# Side-chain replacements in a nanobody against a Mucilaginibacter plasmid stabilization protein

The target is a plasmid stabilization protein from Mucilaginibacter: MAKEVILMPLALANYETIIEYLLSDWNEKVTNDFIKRFNQVCNFILDSPDIYPYIDKVKRVQRCVLTKHNVIYFVVTPDAVKILTIFDSRQNPEKLLSVF

The starting nanobody, numbered sequentially rather than by an antibody scheme, is: EVQLLESGGGEVQPGGSLRLSCAASGFTFRAYAMSWYRQAPGKQREWVSTIGIDGSTDYAESVKGRFTISRDNAKNTLYLQMSSLRAEDTAVYYCAASPVPPLDRRIRPADEYQYWGQGTLVTVKP

Backbone model:
């Protein structure tokens, strides 16, 4: 059973962009609320990864809605859940194809 | 260019106190969780303490009640107040920045994405 969640490079860049946006255009409270939700959702994925739908069964990529506009794409390995990207669902979906 | 510069290390007697500082530049300091790690000679680097962007703190069991982490976002500076120092606290202490606040240490970036300082040596004499 996986014991940790690892943010892969693209997902980390996405996360940093979201945090900077929230601090700049909103405030520290909204930013902290997002961070808490992100951590909560990552832990829920870690605890019950098999309940999330696959978008690619060959590459074993699954998805989980994080917010109204952000979707987490991840793979499960024996040691870890690897977050591939935190995708803004308003973007062109063809950008997802270049990630996998 | 991210820079983290530790200072405040030195030699101290058992039971003594030291205050470490870490000056940060090259990134939005208040957007990062800040941590202290330490590495004793011949040992692996170990986590000491983390302070989140909301000011929440967490400590390794070996330092709880003796060390206090704090941050000053106006000065882009992280602190570690160490008291009741013991010989086993002897180590090089490192400042680290992570864009993923560890409410649970099970969530982390891939290893090369956390920023590190150069370290400051703390020696507790026997």

Every structure and effect described here comes from comparing computed models, and none has been measured.

## 1. R106P/P109F

Swap in R106P/P109F and the nanobody ends up a weaker predicted binder. In the parent's CDR3, Arg106 pairs its backbone with target Val5, hydrogen-bonds to Asn43, lies against Leu46 and forms a salt bridge with Asp47. Binder Pro109 touches target Leu12. The mutant cannot be placed reliably. Proline at 106, lacking both charge and a backbone NH, is a plausible cause.

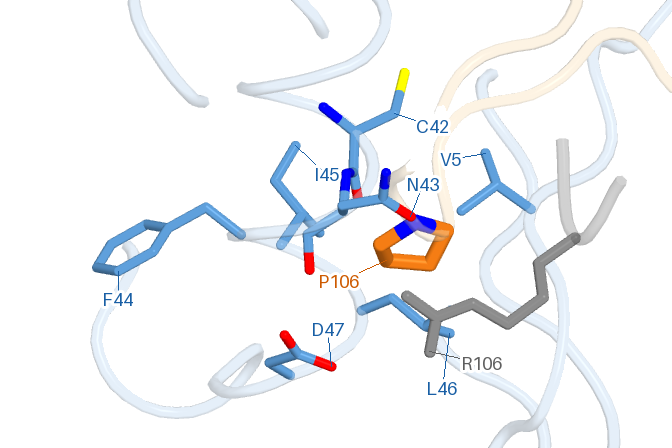
R106P laid onto the parent's pose, with the old side chain gray, the new one orange, and target residues including Val5, Asn43 and Asp47 blue. Throughout, dashed lines are the polar contacts of just the one model drawn; a bond that most other predictions lack is treated as absent in the text.

## 2. P99W/R108F/P109W

Carrying P99W/R108F/P109W, the binder forms a weaker modelled interaction than the parent does. Both prolines originally touch target Leu12, with Pro99 also reaching Tyr15 and Glu16, while binder Arg108 forms a salt bridge with target Glu4. No dependable pose emerges, so crowding and lost charge both remain possible explanations.

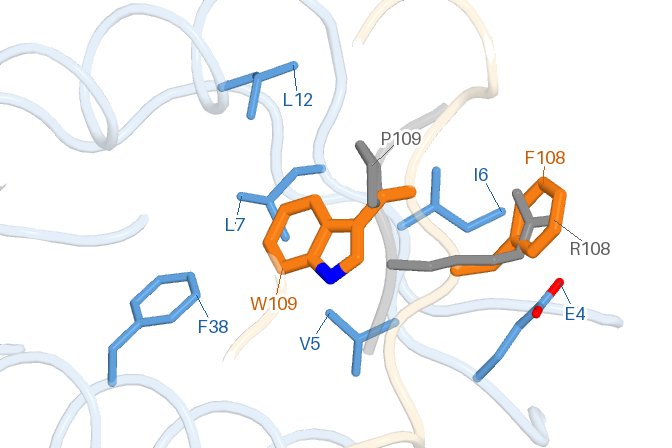
R108F and P109W laid onto the parent's pose, near target Glu4, Ile6, Leu7 and Leu12.

## 3. A33P/D104G/P109F

If the binder undergoes A33P/D104G/P109F, its complex is expected to form less readily. In the parent, Ala33 has no steady partner, Asp104 grazes target Asn43 and Pro109 meets target Leu12. These sparse contacts do not explain the loss, and the mutant's placement is uncertain. Glycine may make CDR3 too flexible.

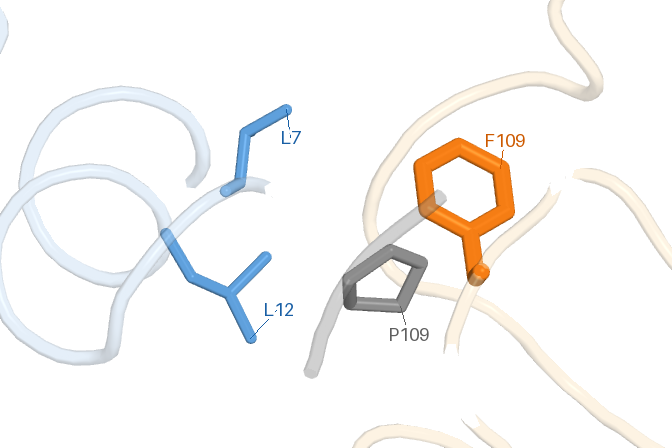
P109F laid onto the parent's pose, beside target Leu7 and Leu12.

## 4. R30T/I53T/L103K

Owing to R30T/I53T/L103K, the predicted complex weakens. The parent's Arg30 rests on target Leu23 and hydrogen-bonds to its backbone, Ile53 covers target Ile35, and Leu103 just reaches target Asn39. Short threonines and a charged lysine may cover this helical surface less well, though there is no trustworthy mutant pose to check.

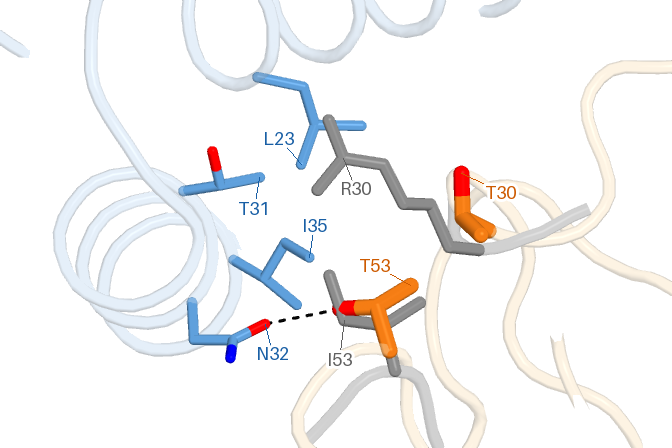
I53T and R30T with target Leu23, Thr31, Asn32 and Ile35.

## 5. I53T/P101H

Put in I53T/P101H and predicted binding ends up weaker. Binder Ile53 and Pro101 both sit against target Ile35 in the parent, and the proline also meets target Tyr15. The new contacts are unresolved, but both replacements bring polar groups to a largely hydrophobic patch, which probably suits them poorly.

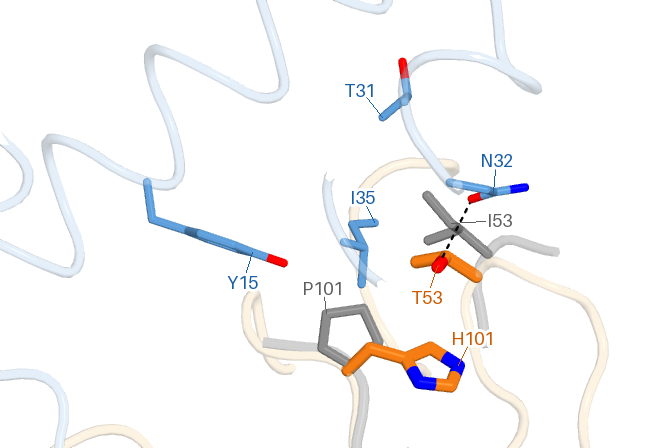
I53T and P101H with target Tyr15, Thr31, Asn32 and Ile35.

## 6. D54H/R108F

With D54H/R108F, the binder's computed interaction is weaker than the parent's. Asp54 only brushes target Glu28 and Asn32, whereas Arg108 runs along the target's strand, pairing backbones with Val5 and Leu7, covering Ile6 and countering the charge of Glu4. Phenylalanine cannot keep that salt bridge, which may be why the mutant finds no convincing position.

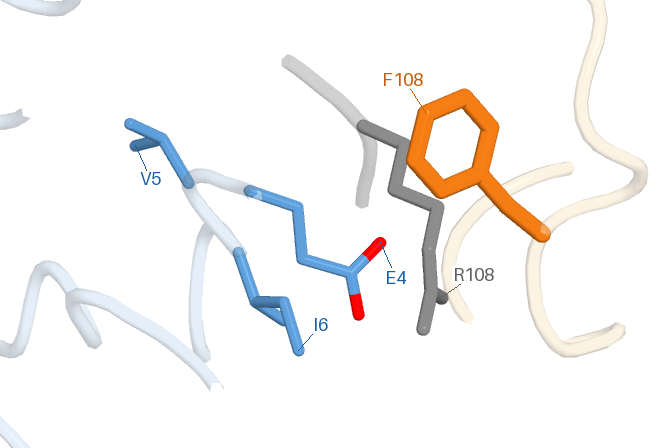
R108F laid onto the parent's pose, by target Glu4, Val5 and Ile6.

## 7. D104N/R108A/Y113M

If the binder takes on D104N/R108A/Y113M, the complex is predicted to form less readily. Alanine cannot reach target Glu4 as Arg108 does, and methionine lacks the ring that Tyr113 lays on target Pro9 and Leu12. Binder Asp104 has little contact to lose. Without a reliable pose the effects cannot be separated, although removing Arg108 again accompanies a loss.

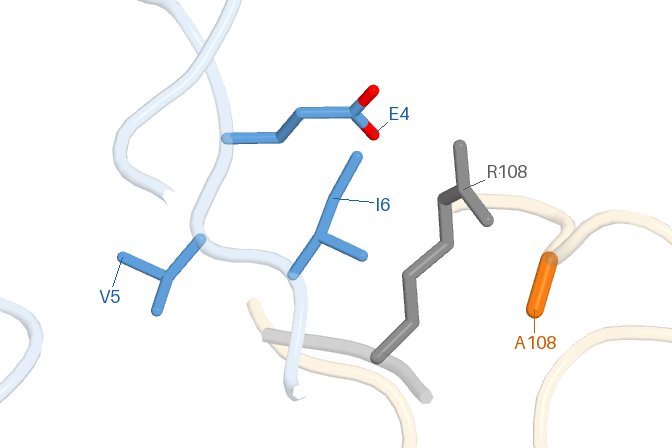
R108A laid onto the parent's pose, by target Glu4, Val5 and Ile6.

## 8. A31V/D58N/R106P

Owing to A31V/D58N/R106P, the modelled complex weakens. The parent's Ala31 skims target Ile19 and Leu23, and its Asp58 has no steady contact. The mutant's geometry is uncertain, but suspicion again falls on proline at 106, which can neither donate a backbone hydrogen bond nor pair with target Asp47.

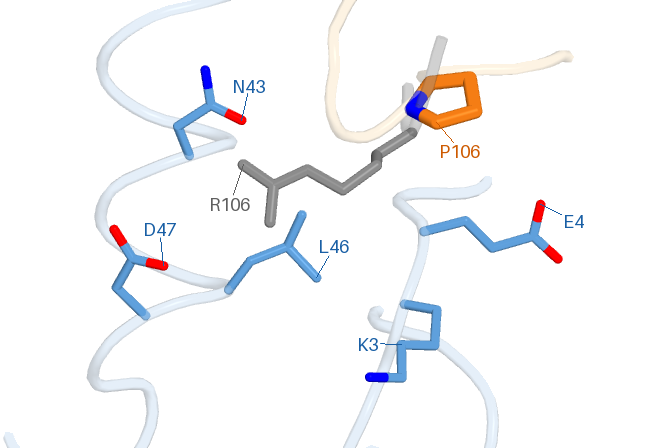
R106P with target Lys3, Glu4, Asn43, Leu46 and Asp47.

## 9. T28H/Y32R/Q114D

Swap in T28H/Y32R/Q114D and the nanobody ends up a stronger predicted binder. In CDR1, Thr28 has no steady partner, but His28 lies against target Glu16 and Glu20. Arg32 turns the tyrosine's hydrogen bond with Glu16 into a salt bridge. Binder Ala31 also settles onto target Glu16 and Ile19, while binder Pro99 leaves Glu16.

Position 114 makes no lasting contact either way, so the gain probably comes from matching CDR1 to this acidic helix face. This mutant becomes the parent.

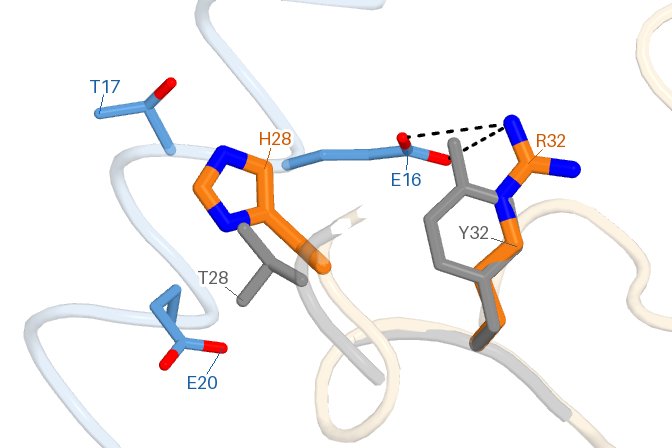
T28H and Y32R near target Glu16, Thr17 and Glu20, with the old binder laid onto the new pose.

## 10. R32H/P99Y

Carrying R32H/P99Y, the binder forms a weaker predicted interaction than its new parent. His32 touches and hydrogen-bonds to target Glu16, but the salt bridge is gone, as expected for a mostly neutral side chain. Tyr99 meets target Leu12 as the proline did, while binder Pro109 loses its contact there. Either loss could matter.

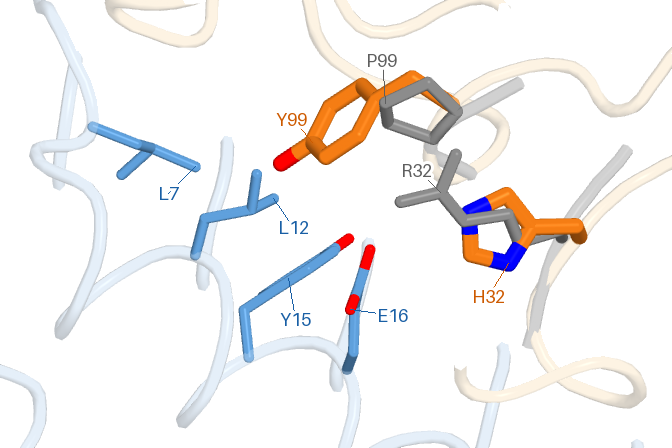
R32H and P99Y with target Leu7, Leu12, Tyr15 and Glu16.

## 11. D58N/P109F

If the binder undergoes D58N/P109F, its complex is expected to form more readily. Where Pro109 reaches only target Leu12, Phe109 spans Leu7 and Leu12, and binder Leu103 now nestles against target Ile35, Lys36 and Asn39. Position 58 still has no steady contact, so fuller hydrophobic coverage is the likely benefit.

The earlier losses involving P109F may therefore reflect its companion replacements or the older parent. Both changes are carried forward.

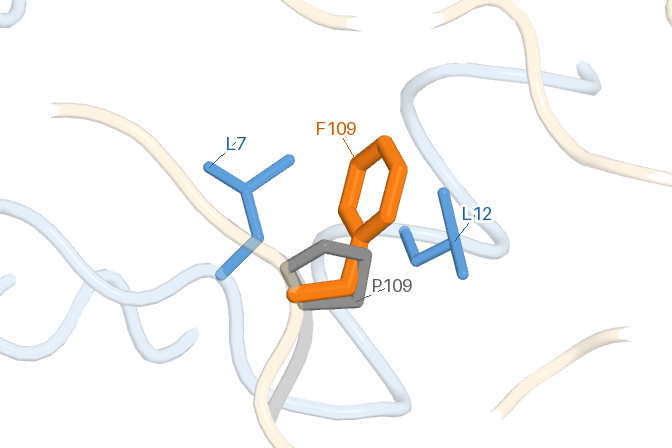
P109F with target Leu7 and Leu12.

## 12. A31G/D54N/P99I

As a result of A31G/D54N/P99I, the computed complex weakens sharply. Neutralizing Asp54 ought to ease its repulsion from target Glu28. However, glycine removes the methyl that Ala31 rests on target Glu16 and Ile19, and isoleucine removes the proline ring that constrains CDR3 beside target Leu12. Those costs may dominate, but no credible pose shows how.

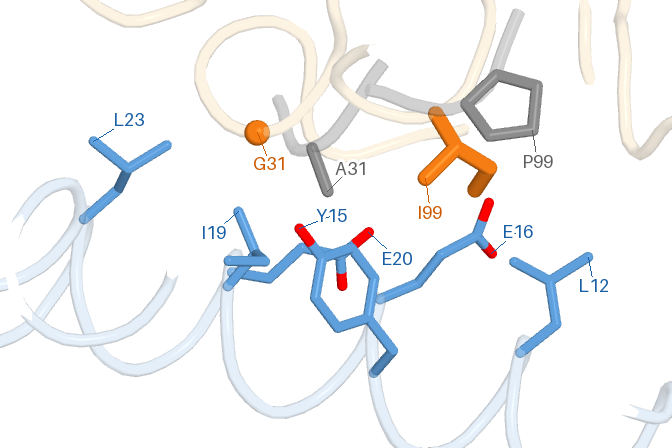
P99I and A31G with target residues including Leu12, Glu16 and Ile19.

## 13. A33P/I107H

Introduce A33P/I107H and the nanobody ends up a far stronger predicted binder. Ile107 lies against target Val5, Asn39 and Cys42. His107 gives up Cys42, keeps the others, and adds hydrogen bonds to Asn39 and Asn43. An imidazole seems well suited here because it can both fill space and satisfy nearby amides.

Binder position 33 has no steady contact before or after, although proline could help by stiffening CDR1. Both replacements pass into the parent.

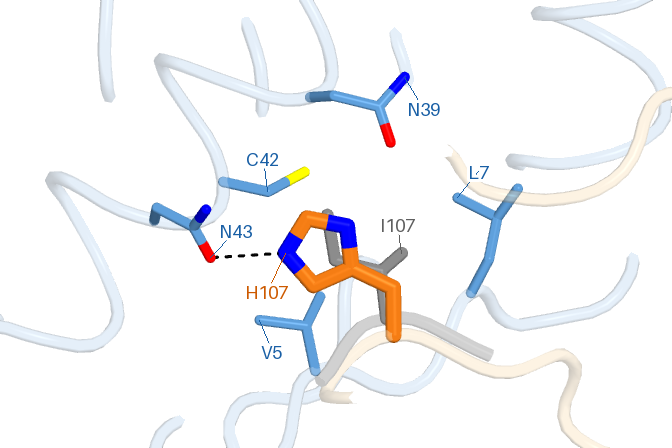
I107H with target Val5, Leu7, Asn39, Cys42 and Asn43.

## 14. A110M/Y113V

Bearing A110M/Y113V, the binder makes a much weaker modelled interaction than the parent. Ala110 pairs its backbone with target Leu7 and tucks against Met8, while Tyr113 covers target Pro9 and Leu12. The mutant has no well-defined placement. Methionine may crowd the strand pairing, and valine may be too short to stand in for the ring.

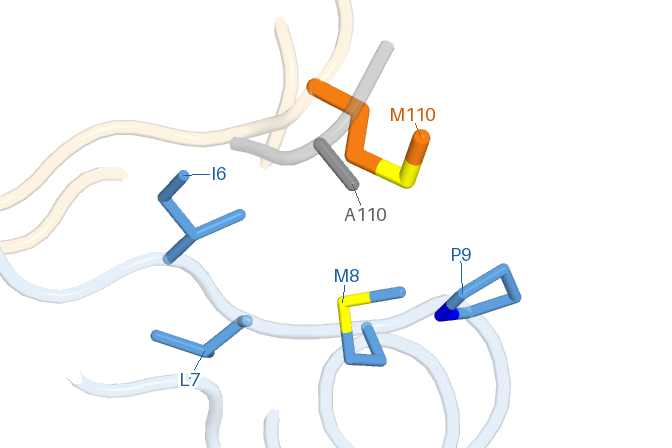
A110M with target Ile6, Leu7, Met8 and Pro9.

## 15. H28V/R32T

If the binder receives H28V/R32T, the complex is predicted to form far less readily. In the current parent, His28 lies along target Glu16, Thr17 and Glu20, hydrogen-bonding to Thr17 and Glu20, while Arg32 pairs with Glu16. Valine's side chain cannot hydrogen-bond, and threonine is short and neutral. The pose is unresolved, but CDR1 presumably loses its hold on the acidic helix.

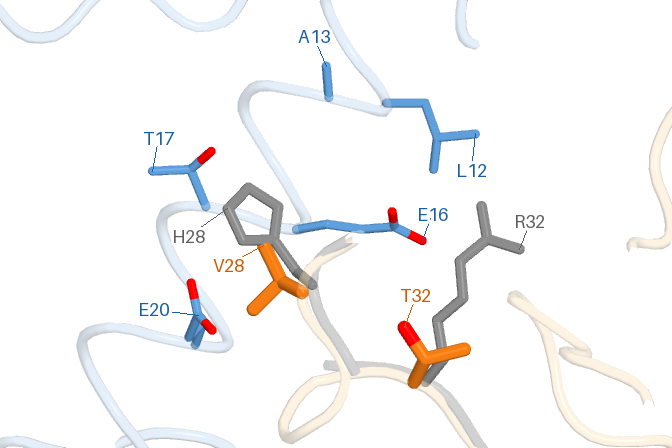
H28V and R32T laid onto the parent's pose, near target Glu16, Thr17 and Glu20.

## 16. R30W/R32N/R106M

Owing to R30W/R32N/R106M, the predicted complex weakens greatly. The parent's Arg30 leans on target Leu23, and its Arg32 and Arg106 form salt bridges with target Glu16 and Asp47, respectively. Removing so much positive charge opposite acidic residues is a likely cause, though the new side chains cannot be located with confidence.

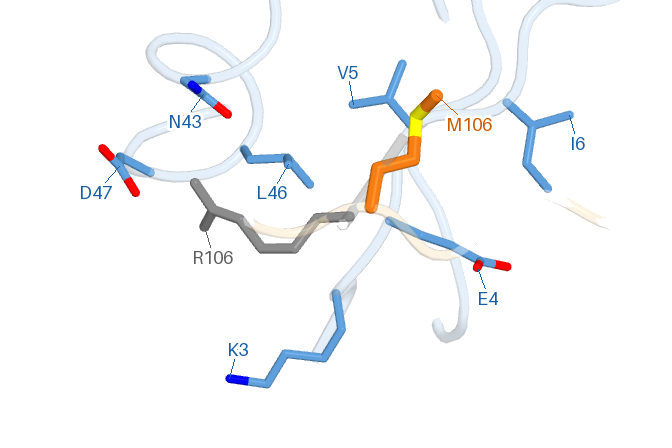
R106M with target residues including Val5, Asn43, Leu46 and Asp47.

## 17. D104F/A110Y

Swap in D104F/A110Y and computed binding ends up far weaker. By now binder Asp104 hydrogen-bonds to target Asn43, which a phenyl ring cannot reproduce. Tyrosine at 110 puts bulk where alanine fits closely against target Leu7 and Met8. Either could be responsible, and the model offers no firm arrangement to distinguish them.

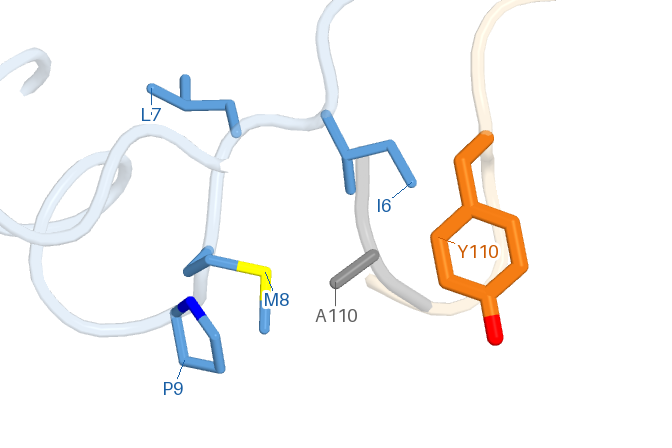
A110Y laid onto the parent's pose, beside target Ile6, Leu7, Met8 and Pro9.

## 18. D54N/R106E/A110N

Carrying D54N/R106E/A110N, the binder is expected to interact much more weakly than the parent. Glu106 reverses the charge facing target Asp47, and Asn110 enlarges the side chain beside target Met8. The mutant's position is uncertain, but these changes plausibly outweigh any relief from neutralizing binder Asp54 near target Glu28.

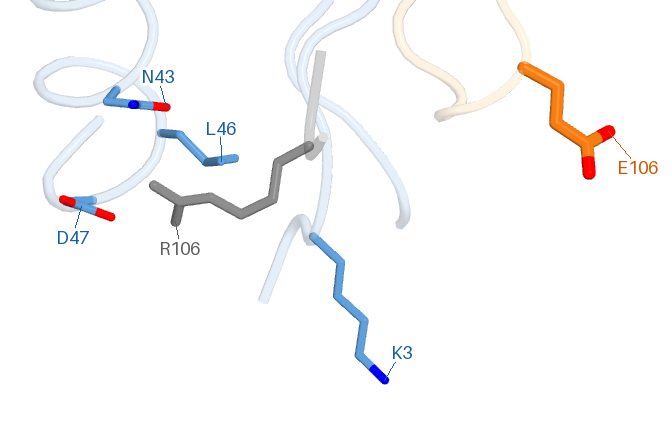
R106E laid onto the parent's pose, near target Lys3, Asn43, Leu46 and Asp47.

## 19. H107L/Y113W

If the binder undergoes H107L/Y113W, its complex is predicted to form less readily. Leu107 touches target Val5 and Phe38 but loses the histidine's hydrogen bonds to Asn39 and Asn43. Trp113 covers target Pro9 and Leu12, as tyrosine does. This points toward position 107 and agrees with the earlier gain when histidine replaced isoleucine.

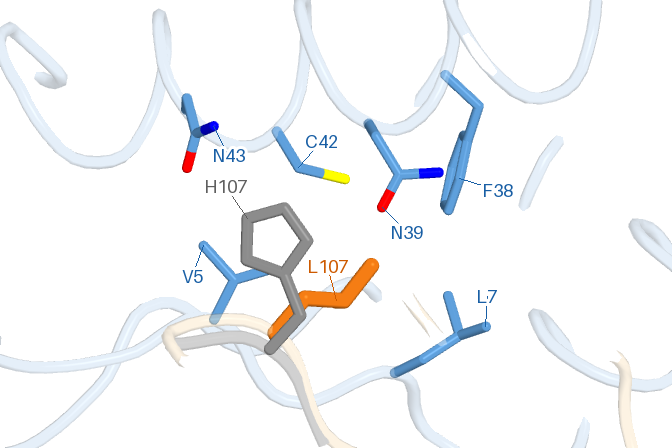
H107L with target residues including Val5, Phe38, Asn39 and Asn43.

## What the target asks of a binder

The best design is mutant 13, which carries T28H/Y32R/A33P/D58N/I107H/P109F/Q114D. Its interface is confidently modelled, and its predicted binding is far stronger than that of the starting nanobody.

Its sequence is: EVQLLESGGGEVQPGGSLRLSCAASGFHFRARPMSWYRQAPGKQREWVSTIGIDGSTNYAESVKGRFTISRDNAKNTLYLQMSSLRAEDTAVYYCAASPVPPLDRRHRFADEYDYWGQGTLVTVKP

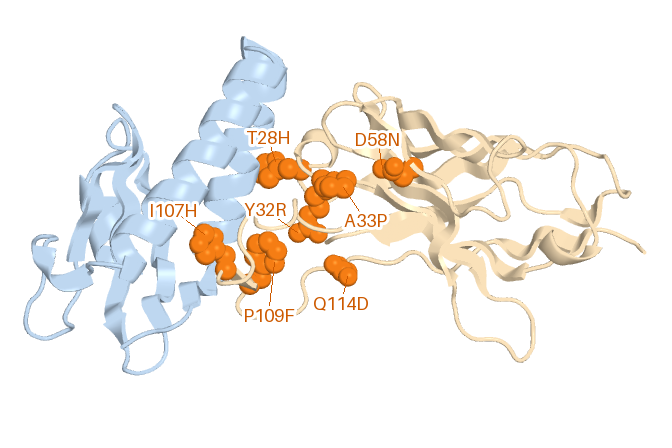
The whole final complex, with the target pale blue, the binder pale orange, and side chains that differ from the start as orange spheres.

The predictions favor a CDR3 whose backbone, at positions 106, 108 and 110, pairs with the target strand at Val5 and Leu7. Along that stretch they favor arginines at 106 and 108 for target Asp47 and Glu4, histidine at 107 for target Asn39 and Asn43, phenylalanine at 109 for target Leu7 and Leu12, and a small alanine at 110. Binder Pro99, Leu103, Asp104 and an aromatic ring at 113 extend the contact onto the helices. In CDR1, a hydrogen-bonding histidine at 28 and a positive arginine at 32 suit target Glu16, Thr17 and Glu20, with binder Ala31 fitting alongside.

The models disfavor removing or reversing the salt-bridging charges, putting proline at 106, using an aliphatic side chain at 107, and adding bulk at 99 or 110. Because every mutant combines replacements, each of these preferences is an inference, and the retained Pro33, Asn58 and Asp114 may simply be passengers.